# A nanobody against an Acholeplasmataceae peptidase-domain protein

The target is the peptidase S24/S26A/S26B/S26C domain-containing protein from an Acholeplasmataceae bacterium.

Target sequence: MIEKIKAREIFDNLAEILAEQDIKIKISGNSMWPFFIDKKTNVRLTKIKSIKKNNVYLFKYQNNYVLHRLIKIKGETLIFQGDGNNAKEIVDKTALVAELVAFENKRLIYTTNKCYRLKVFLYRLLPRRVVIKLFKRVK

Starting nanobody, numbered sequentially: QVQLQESGGGLVQAGGSLRLSCAASGSTDVIFATGWYRQAPGKQRELVAVIISRSTRYADSVKGRFTISRDNAKNTVYLQMDSLRPEDTAVYYCNAVVFEDTLEDYWGQGTQVTVSS

Co-folded model of the target and the binder:
Amino acid sequence: MIEKIKAREIFDNLAEILAEQDIKIKISGNSMWPFFIDKKTNVRLTKIKSIKKNNVYLFKYQNNYVLHRLIKIKGETLIFQGDGNNAKEIVDKTALVAELVAFENKRLIYTTNKCYRLKVFLYRLLPRRVVIKLFKRVK
Amino acid sequence: QVQLQESGGGLVQAGGSLRLSCAASGSTDVIFATGWYRQAPGKQRELVAVIISRSTRYADSVKGRFTISRDNAKNTVYLQMDSLRPEDTAVYYCNAVVFEDTLEDYWGQGTQVTVSS
């Protein structure tokens, strides 16, 4: 029987590294479509510097780790949703592990980029039914 | 899907050295962390060394004696084990971590390291 404690140990080491430097990873999966593309997008993660709506965070959820967008703040409670998902995740602020500050599909885009932030804002105005239909057409 | 194959284990006298290799195949470009774990008989599996991005971390029990390194061209991670002690006797496992919507782990089959007194 394979023990599952390894994920916890890796994330303890991740937090120590993030205190000193950014970490770049290539993501896979479609939960952050259309902003992050399966097996193409590199993301840059740093230690938590701020908690802002529409930022993307790595956080603990149900004995695993998720990289999704913060869509609502209710005091100490944070509500997340993948850009290409209908499901939501509800966590406490203490679940946060890392903050996404940049990503690269073809070129590097920092999350402070105004054009990017406008695109996120406009995208999040779409009904989830429309979003899911758009995703199905691409795939 | 990532597949991992360890090699390089064996029997060595205390004070000796071994180099373990972990060759990765499949979707290797999405691996963001690779590490070595070990499990001695009757004990829980423990982290030995890990590479996350460009940074390395070691368990206190092996610092200064073991070195983890990566050859990206060969998709292979190495564990150089020097000044081996009988306490280092264990099955050593390679692990790879990817982000496939959530964190996912892949494991090798393990390679036995036995350090004789």

All structures and outcomes here are computed, and none has been tested at the bench.

## The three CDRs

The first trial pairs Ser27Pro in the nanobody's CDR1 with Asp101Tyr in CDR3, and predicted affinity falls sharply. Ser27 only grazes target Lys39, but Asp101 hydrogen-bonds along the target's loop, at Ser28, Asn30 and Ser31. The variant cannot be placed reliably. A bulky ring probably suits that polar niche poorly, though proline may also distort CDR1.

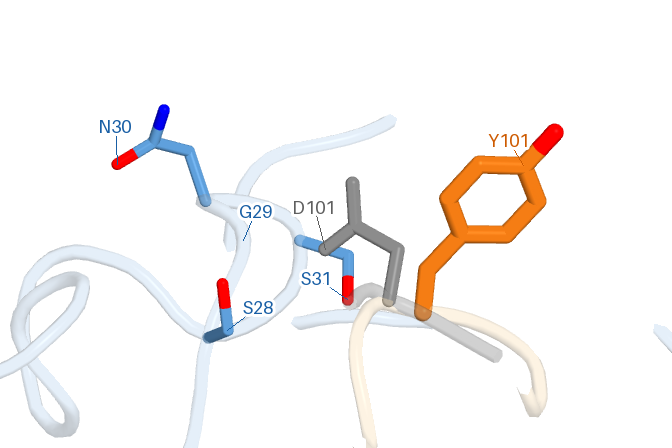
Asp101Tyr beside target Ser28 to Ser31, with the old side chain gray, the new one orange and target residues blue. The close-ups each come from a single predicted structure, whose polar contacts are dashed; the text counts only contacts that most of the models share.

Ile52Leu and Ser53Met, both in CDR2, are predicted to diminish binding. Ile52 packs against Asn13, Leu14 and Ile17 on the target's helix and Ile23 on a strand, whereas leucine keeps only Ile23. Methionine settles against target Ile23 and Lys24, which serine hardly reaches, but binder Val50 and Arg57 also lose helix contacts. CDR2 seems to trade the helix for the strand, at a net cost.

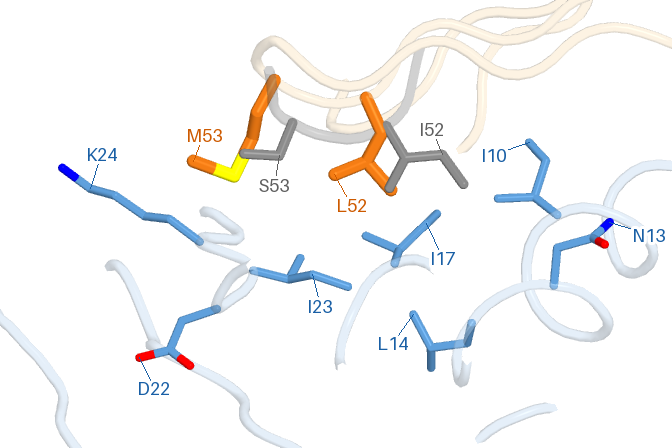
Ile52Leu and Ser53Met with target Asn13, Leu14, Ile17, Ile23 and Lys24.

With Val30Asp and Phe32Gln in CDR1, predicted affinity drops steeply. In the current lead, still the starting design, Val30 lies against target Lys26 and Lys39, and Phe32 covers target Ile25. The variant has no dependable pose. Aspartate might seem a match for the lysines, but both mutations remove hydrophobic surface, which is plausibly what this patch needs.

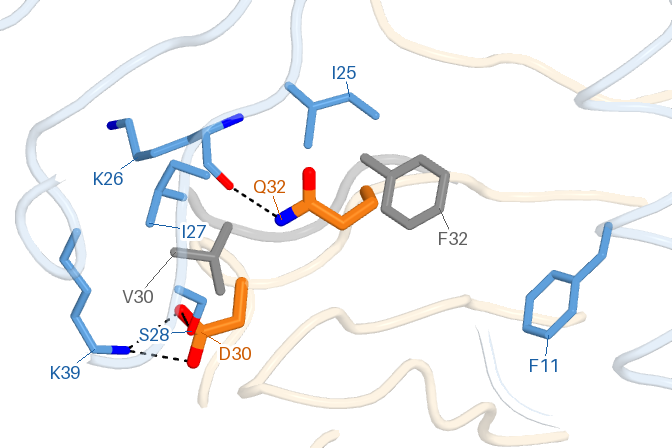
Val30Asp and Phe32Gln near target Ile25, Lys26 and Lys39.

Phe32Leu with Leu103Tyr is predicted to diminish binding greatly. Leu103, in CDR3, packs against target Phe11 and Tyr65 while its backbone bonds to Asn64 and Tyr65. No convincing complex emerges. Tyrosine may crowd that backbone pairing, or leucine at 32 may cover target Ile25 less well than a ring does.

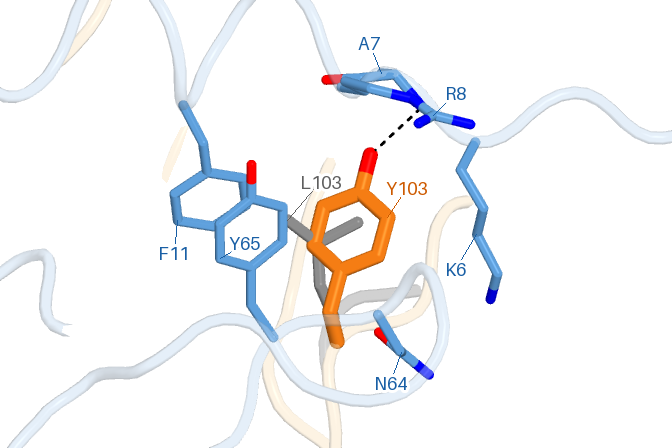
Leu103Tyr among target Phe11, Asn64 and Tyr65.

## Around the target's hydrophobic strands

Predicted affinity also falls a long way with Phe32Tyr and Ser53Gly, and the binding mode becomes uncertain. Tyrosine would bring a hydroxyl to the nonpolar contact with target Ile25, while glycine could loosen CDR2 beside target Ile23 and Lys24. Every substitution at 32 has come with a second mutation, so the case for phenylalanine is only suggestive.

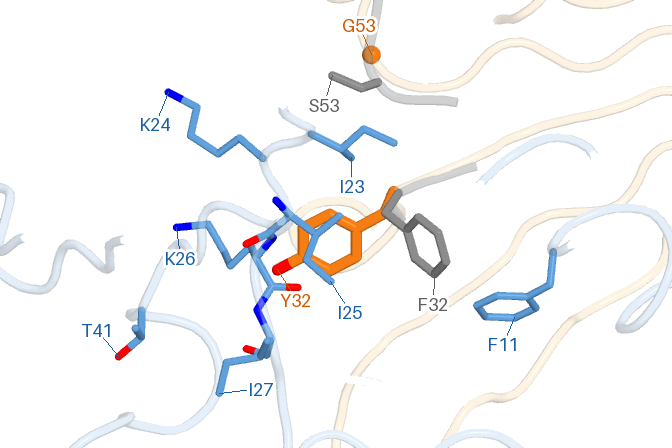
Phe32Tyr and Ser53Gly, laid onto the earlier design's pose, near target Ile23, Lys24 and Ile25.

The next trial combines Ser55Pro with Phe99Leu, and predicted affinity plunges. Ser55, in CDR2, touches target Ile17 and hydrogen-bonds to Gln21. Phe99, in CDR3, sits among target Leu58, Tyr65, Val66 and Leu67, its backbone paired with Ser28. Without a reliable pose the cause stays open, but proline removes the serine hydroxyl and constrains the CDR2 turn, while leucine at least stays hydrophobic.

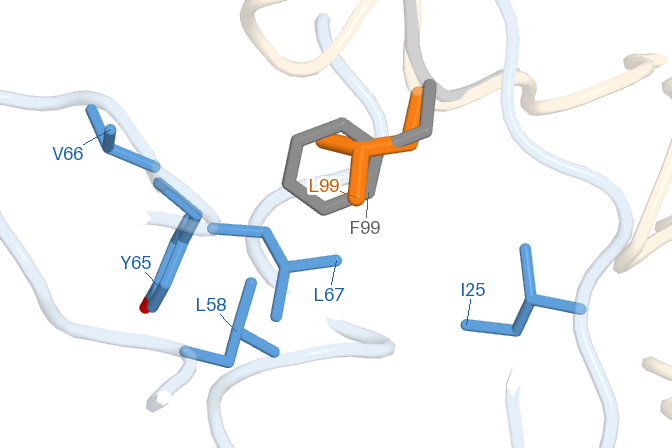
Phe99Leu with target Ile25, Leu58, Tyr65, Val66 and Leu67.

Val50Thr and Phe99Arg are predicted to diminish binding severely. Val50 rests against target Asn13, and threonine keeps its shape while adding polarity. Arginine would push a charge into the pocket lined by target Leu58 and Leu67. That looks the likelier problem, although the variant yields no trustworthy structure to confirm it.

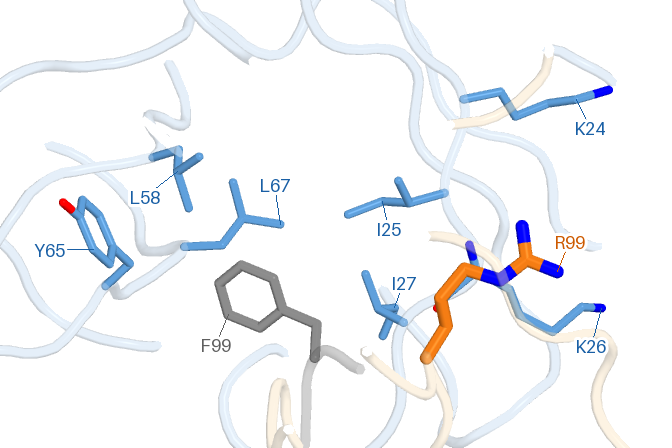
Phe99Arg, laid onto the earlier design's pose, near target Ile25, Leu58, Tyr65 and Leu67.

## The helix and the lysines at the rim

Asp29Asn with Asn95Arg lowers predicted affinity. Asp29 only skims target Lys26 and Lys39, and asparagine packs against Lys26 but gives up the complementary charge. Arginine at 95, like the asparagine before it, scarcely reaches target Ile10. Binder Trp107 gains target Ile5, but the contacts of binder Leu47, Arg57 and Thr102 with target Glu9, Glu20 and Asn64, respectively, disappear, suggesting a less favorable seating.

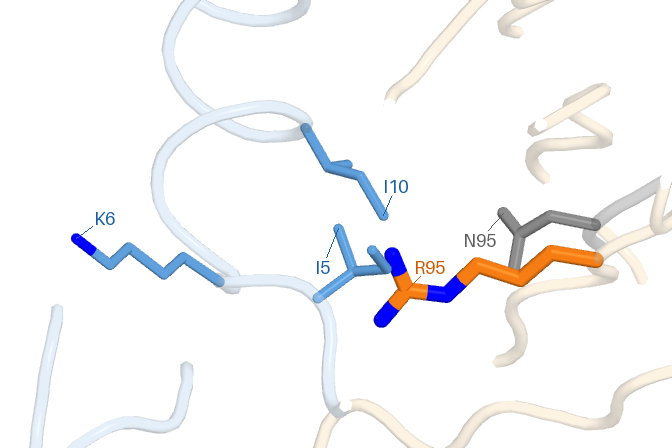
Asn95Arg near target Ile5, Lys6 and Ile10.

Under Asp29Trp and Arg57Lys, predicted affinity falls heavily. Arg57, in CDR2, lies across target Asn13 and Ile17 and forms salt bridges with Glu16 and Glu20. The variant finds no clear placement. Lysine keeps the charge but may not replace the broad guanidinium group, and tryptophan puts considerable bulk beside the target's lysines.

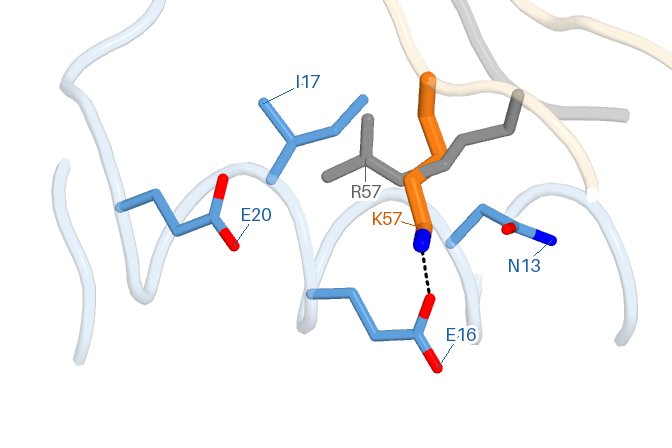
Arg57Lys facing target Asn13, Glu16, Ile17 and Glu20.

Val30Leu and Asp105Glu are predicted to boost binding, and this variant becomes the current lead. Leucine keeps target Lys26 and Lys39 and adds Ser28. Glutamate, in CDR3, keeps target Lys6 and reaches Ala7, packing against it and hydrogen-bonding to its backbone. Binder Phe32, Leu47 and Asp101 also gain packing with target Phe11, Ile10 and Ser31, respectively. Both mutations add reach while preserving chemistry, so either or both could be responsible.

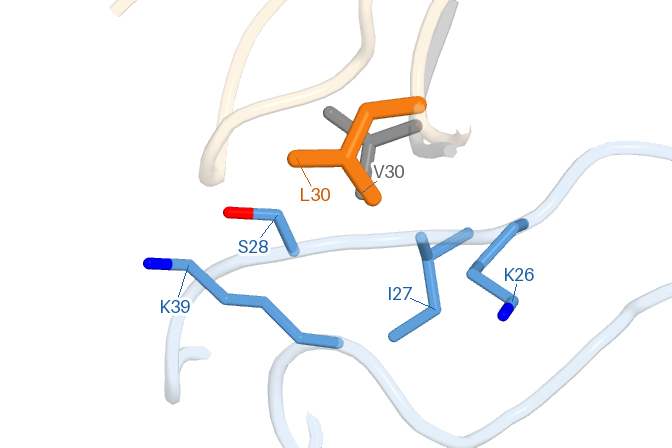
Val30Leu against target Lys26, Ile27, Ser28 and Lys39.

Adding Val50Ile and Arg57Glu makes predicted affinity fall sharply. Isoleucine keeps target Ile10 but loses Asn13, and the packing just gained by binder Phe32, Leu47 and Asp101 vanishes. Glutamate at 57 puts negative charge beside target Glu16 and Glu20, where arginine made salt bridges. Repulsion is the most natural explanation.

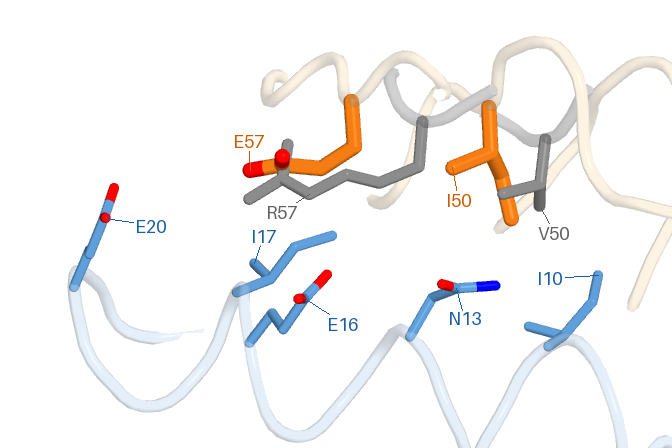
Arg57Glu and Val50Ile along target Ile10, Asn13, Glu16, Ile17 and Glu20.

## CDR3 and its pocket

With Thr102Ala and Leu103Val, predicted affinity rises, and both mutations are carried forward. Alanine gives up threonine's hydrogen bond to target Asn64. Valine retains target Phe11 and Tyr65 and the backbone bonds to Asn64 and Tyr65, but sheds the packing that leucine makes with Lys6 and Ala7 in the previous lead. These contacts do not explain the gain. Perhaps β-branched valine favors the extended backbone needed for strand pairing.

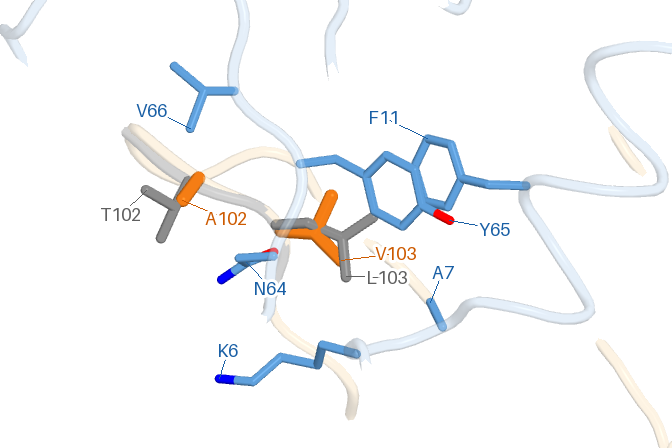
Leu103Val and Thr102Ala beside target Phe11, Asn64 and Tyr65.

Thr34Ile together with Phe99Leu is predicted to boost binding, giving a new current lead. Position 34, in CDR1, makes no lasting target contact with either side chain, so any effect is presumably indirect. Leu99 keeps phenylalanine's packing with target Ile27, Leu58 and Leu67, adds Ile25 and preserves the backbone pairing with Ser28. A further bond to Ser28 goes, as does binder Ile52's contact with target Ile23. Leucine can evidently fit here, which casts suspicion on Ser55Pro in the earlier pairing, although the background has also changed.

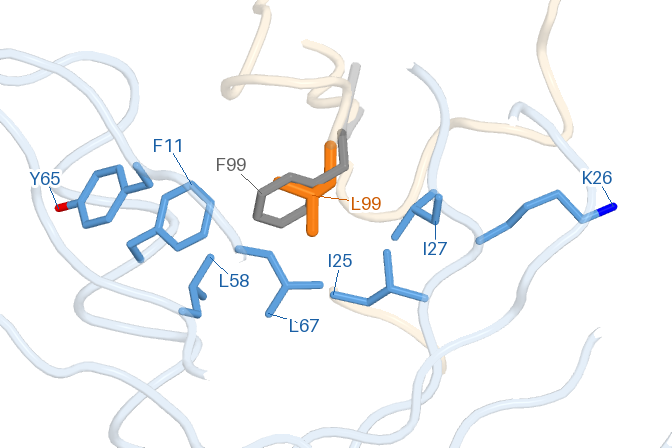
Phe99Leu among target Ile25, Ile27, Leu58 and Leu67.

Leu99Trp and Glu105Asp send predicted affinity down steeply. Tryptophan reaches target Phe11 and Val66 but loses Ile25. Aspartate keeps the hydrogen bond to target Ala7, yet no longer packs against it or Lys6. Binder Glu104 loses its salt bridge with target Lys6, and binder Leu47 and Val50 lose helix contacts. An oversized ring may be shifting the nanobody while the shorter acid loosens its hold.

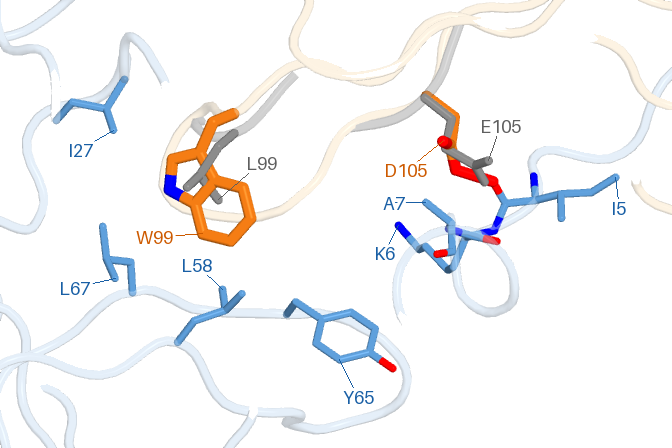
Leu99Trp and Glu105Asp with target Lys6, Ala7, Ile27, Leu58 and Leu67.

## The charged contacts of CDR1 and CDR2

Arg57Asn with Glu100Leu is predicted to diminish binding. Asparagine hydrogen-bonds to target Asn13 and Glu16, but lacks arginine's salt bridge with Glu16 and its reach to Ile17. Leucine at 100 packs against target Ser28 just as glutamate does. Binder Leu99 gains a bond to Ser28 but loses target Ile27 and Leu58, and binder Tyr37 loses target Ile10, so the cost may be spread across the interface.

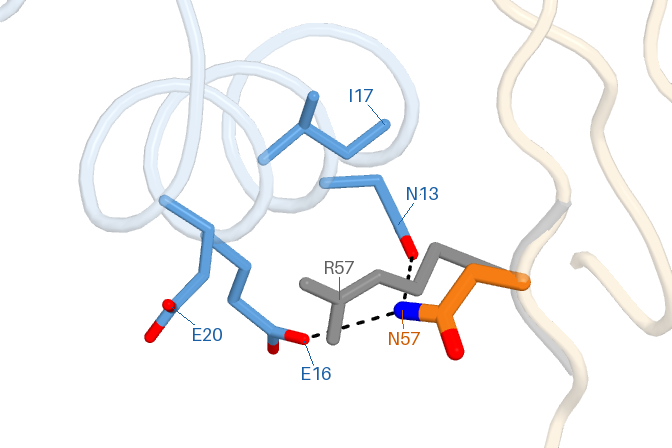
Arg57Asn beside target Asn13, Glu16, Ile17 and Glu20.

For Asp29Gly and Ile52Val, predicted affinity collapses and no well-defined complex forms. In the current lead, Asp29 makes a salt bridge with target Lys26, which glycine cannot do. Valine is a carbon short of isoleucine and may underfill the site at target Asn13, Leu14 and Ile17. Taken with the leucine variant, this hints that shape matters at 52.

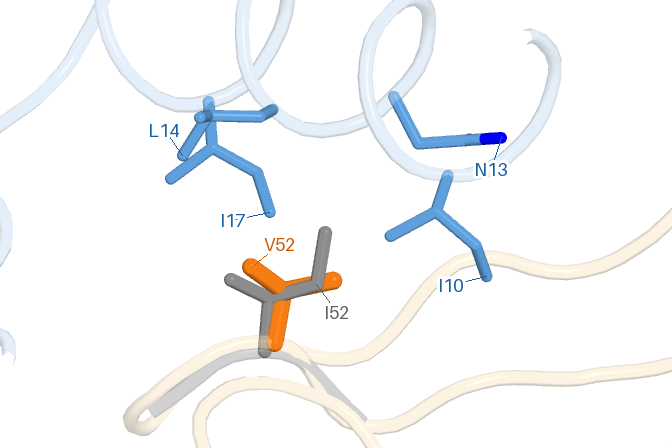
Ile52Val, laid onto the earlier design's pose, against target Ile10, Asn13, Leu14 and Ile17.

Asp29Ser and Arg57Met are predicted to diminish binding markedly. Serine only brushes target Lys26. Methionine reproduces arginine's packing against target Asn13, Glu16 and Ile17, but without the charge. Both salt bridges are gone, along with helix contacts from binder Leu47 and Val50, suggesting that packing cannot substitute for charge pairing here.

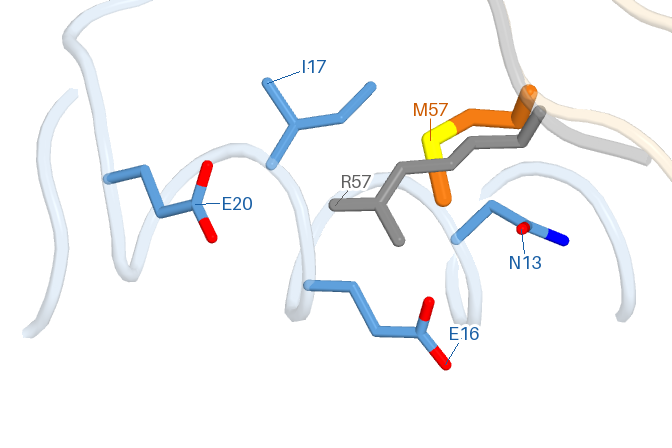
Arg57Met along target Asn13, Glu16, Ile17 and Glu20.

## The whole interface

The best design overall carries Val30Leu, Thr34Ile, Phe99Leu, Thr102Ala, Leu103Val and Asp105Glu. Its interface is confidently modelled, and its predicted affinity is far above that of the starting nanobody.

Final sequence: QVQLQESGGGLVQAGGSLRLSCAASGSTDLIFAIGWYRQAPGKQRELVAVIISRSTRYADSVKGRFTISRDNAKNTVYLQMDSLRPEDTAVYYCNAVVLEDAVEEYWGQGTQVTVSS

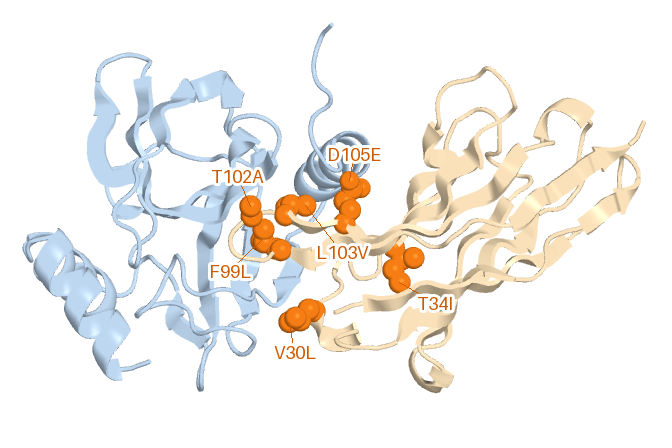
The whole final complex, with the target pale blue, the binder pale orange and the side chains that differ from the start shown as orange spheres.

The predictions favor a CDR3 whose backbone pairs with target Ser28 and Tyr65. It does best with leucine at 99 in the pocket of target Ile25, Ile27, Leu58 and Leu67, aspartate at 101 against the Ser28 to Ser31 loop, and compact alanine and valine at 102 and 103. Glutamates at 104 and 105 engage target Lys6 and Ala7.

Along the target's helix, they favor hydrophobic side chains at binder positions 37, 47, 50 and 97 around Ile10, isoleucine at 52 against Leu14 and Ile17, serine at 55 toward Gln21, and arginine at 57 opposite Glu16. In CDR1, they favor aspartate at 29 for target Lys26, leucine at 30, and phenylalanine at 32 against target Phe11 and Ile25.

Because mutations came in pairs, each preference is an inference. With that caveat, the predictions argue against charge or tryptophan at 99, tyrosine at 101 or 103, polar replacements at 30 and 32, proline at 55, reshaping Ile52, and replacing Asp29 or Arg57, especially with an acid facing the target's glutamates.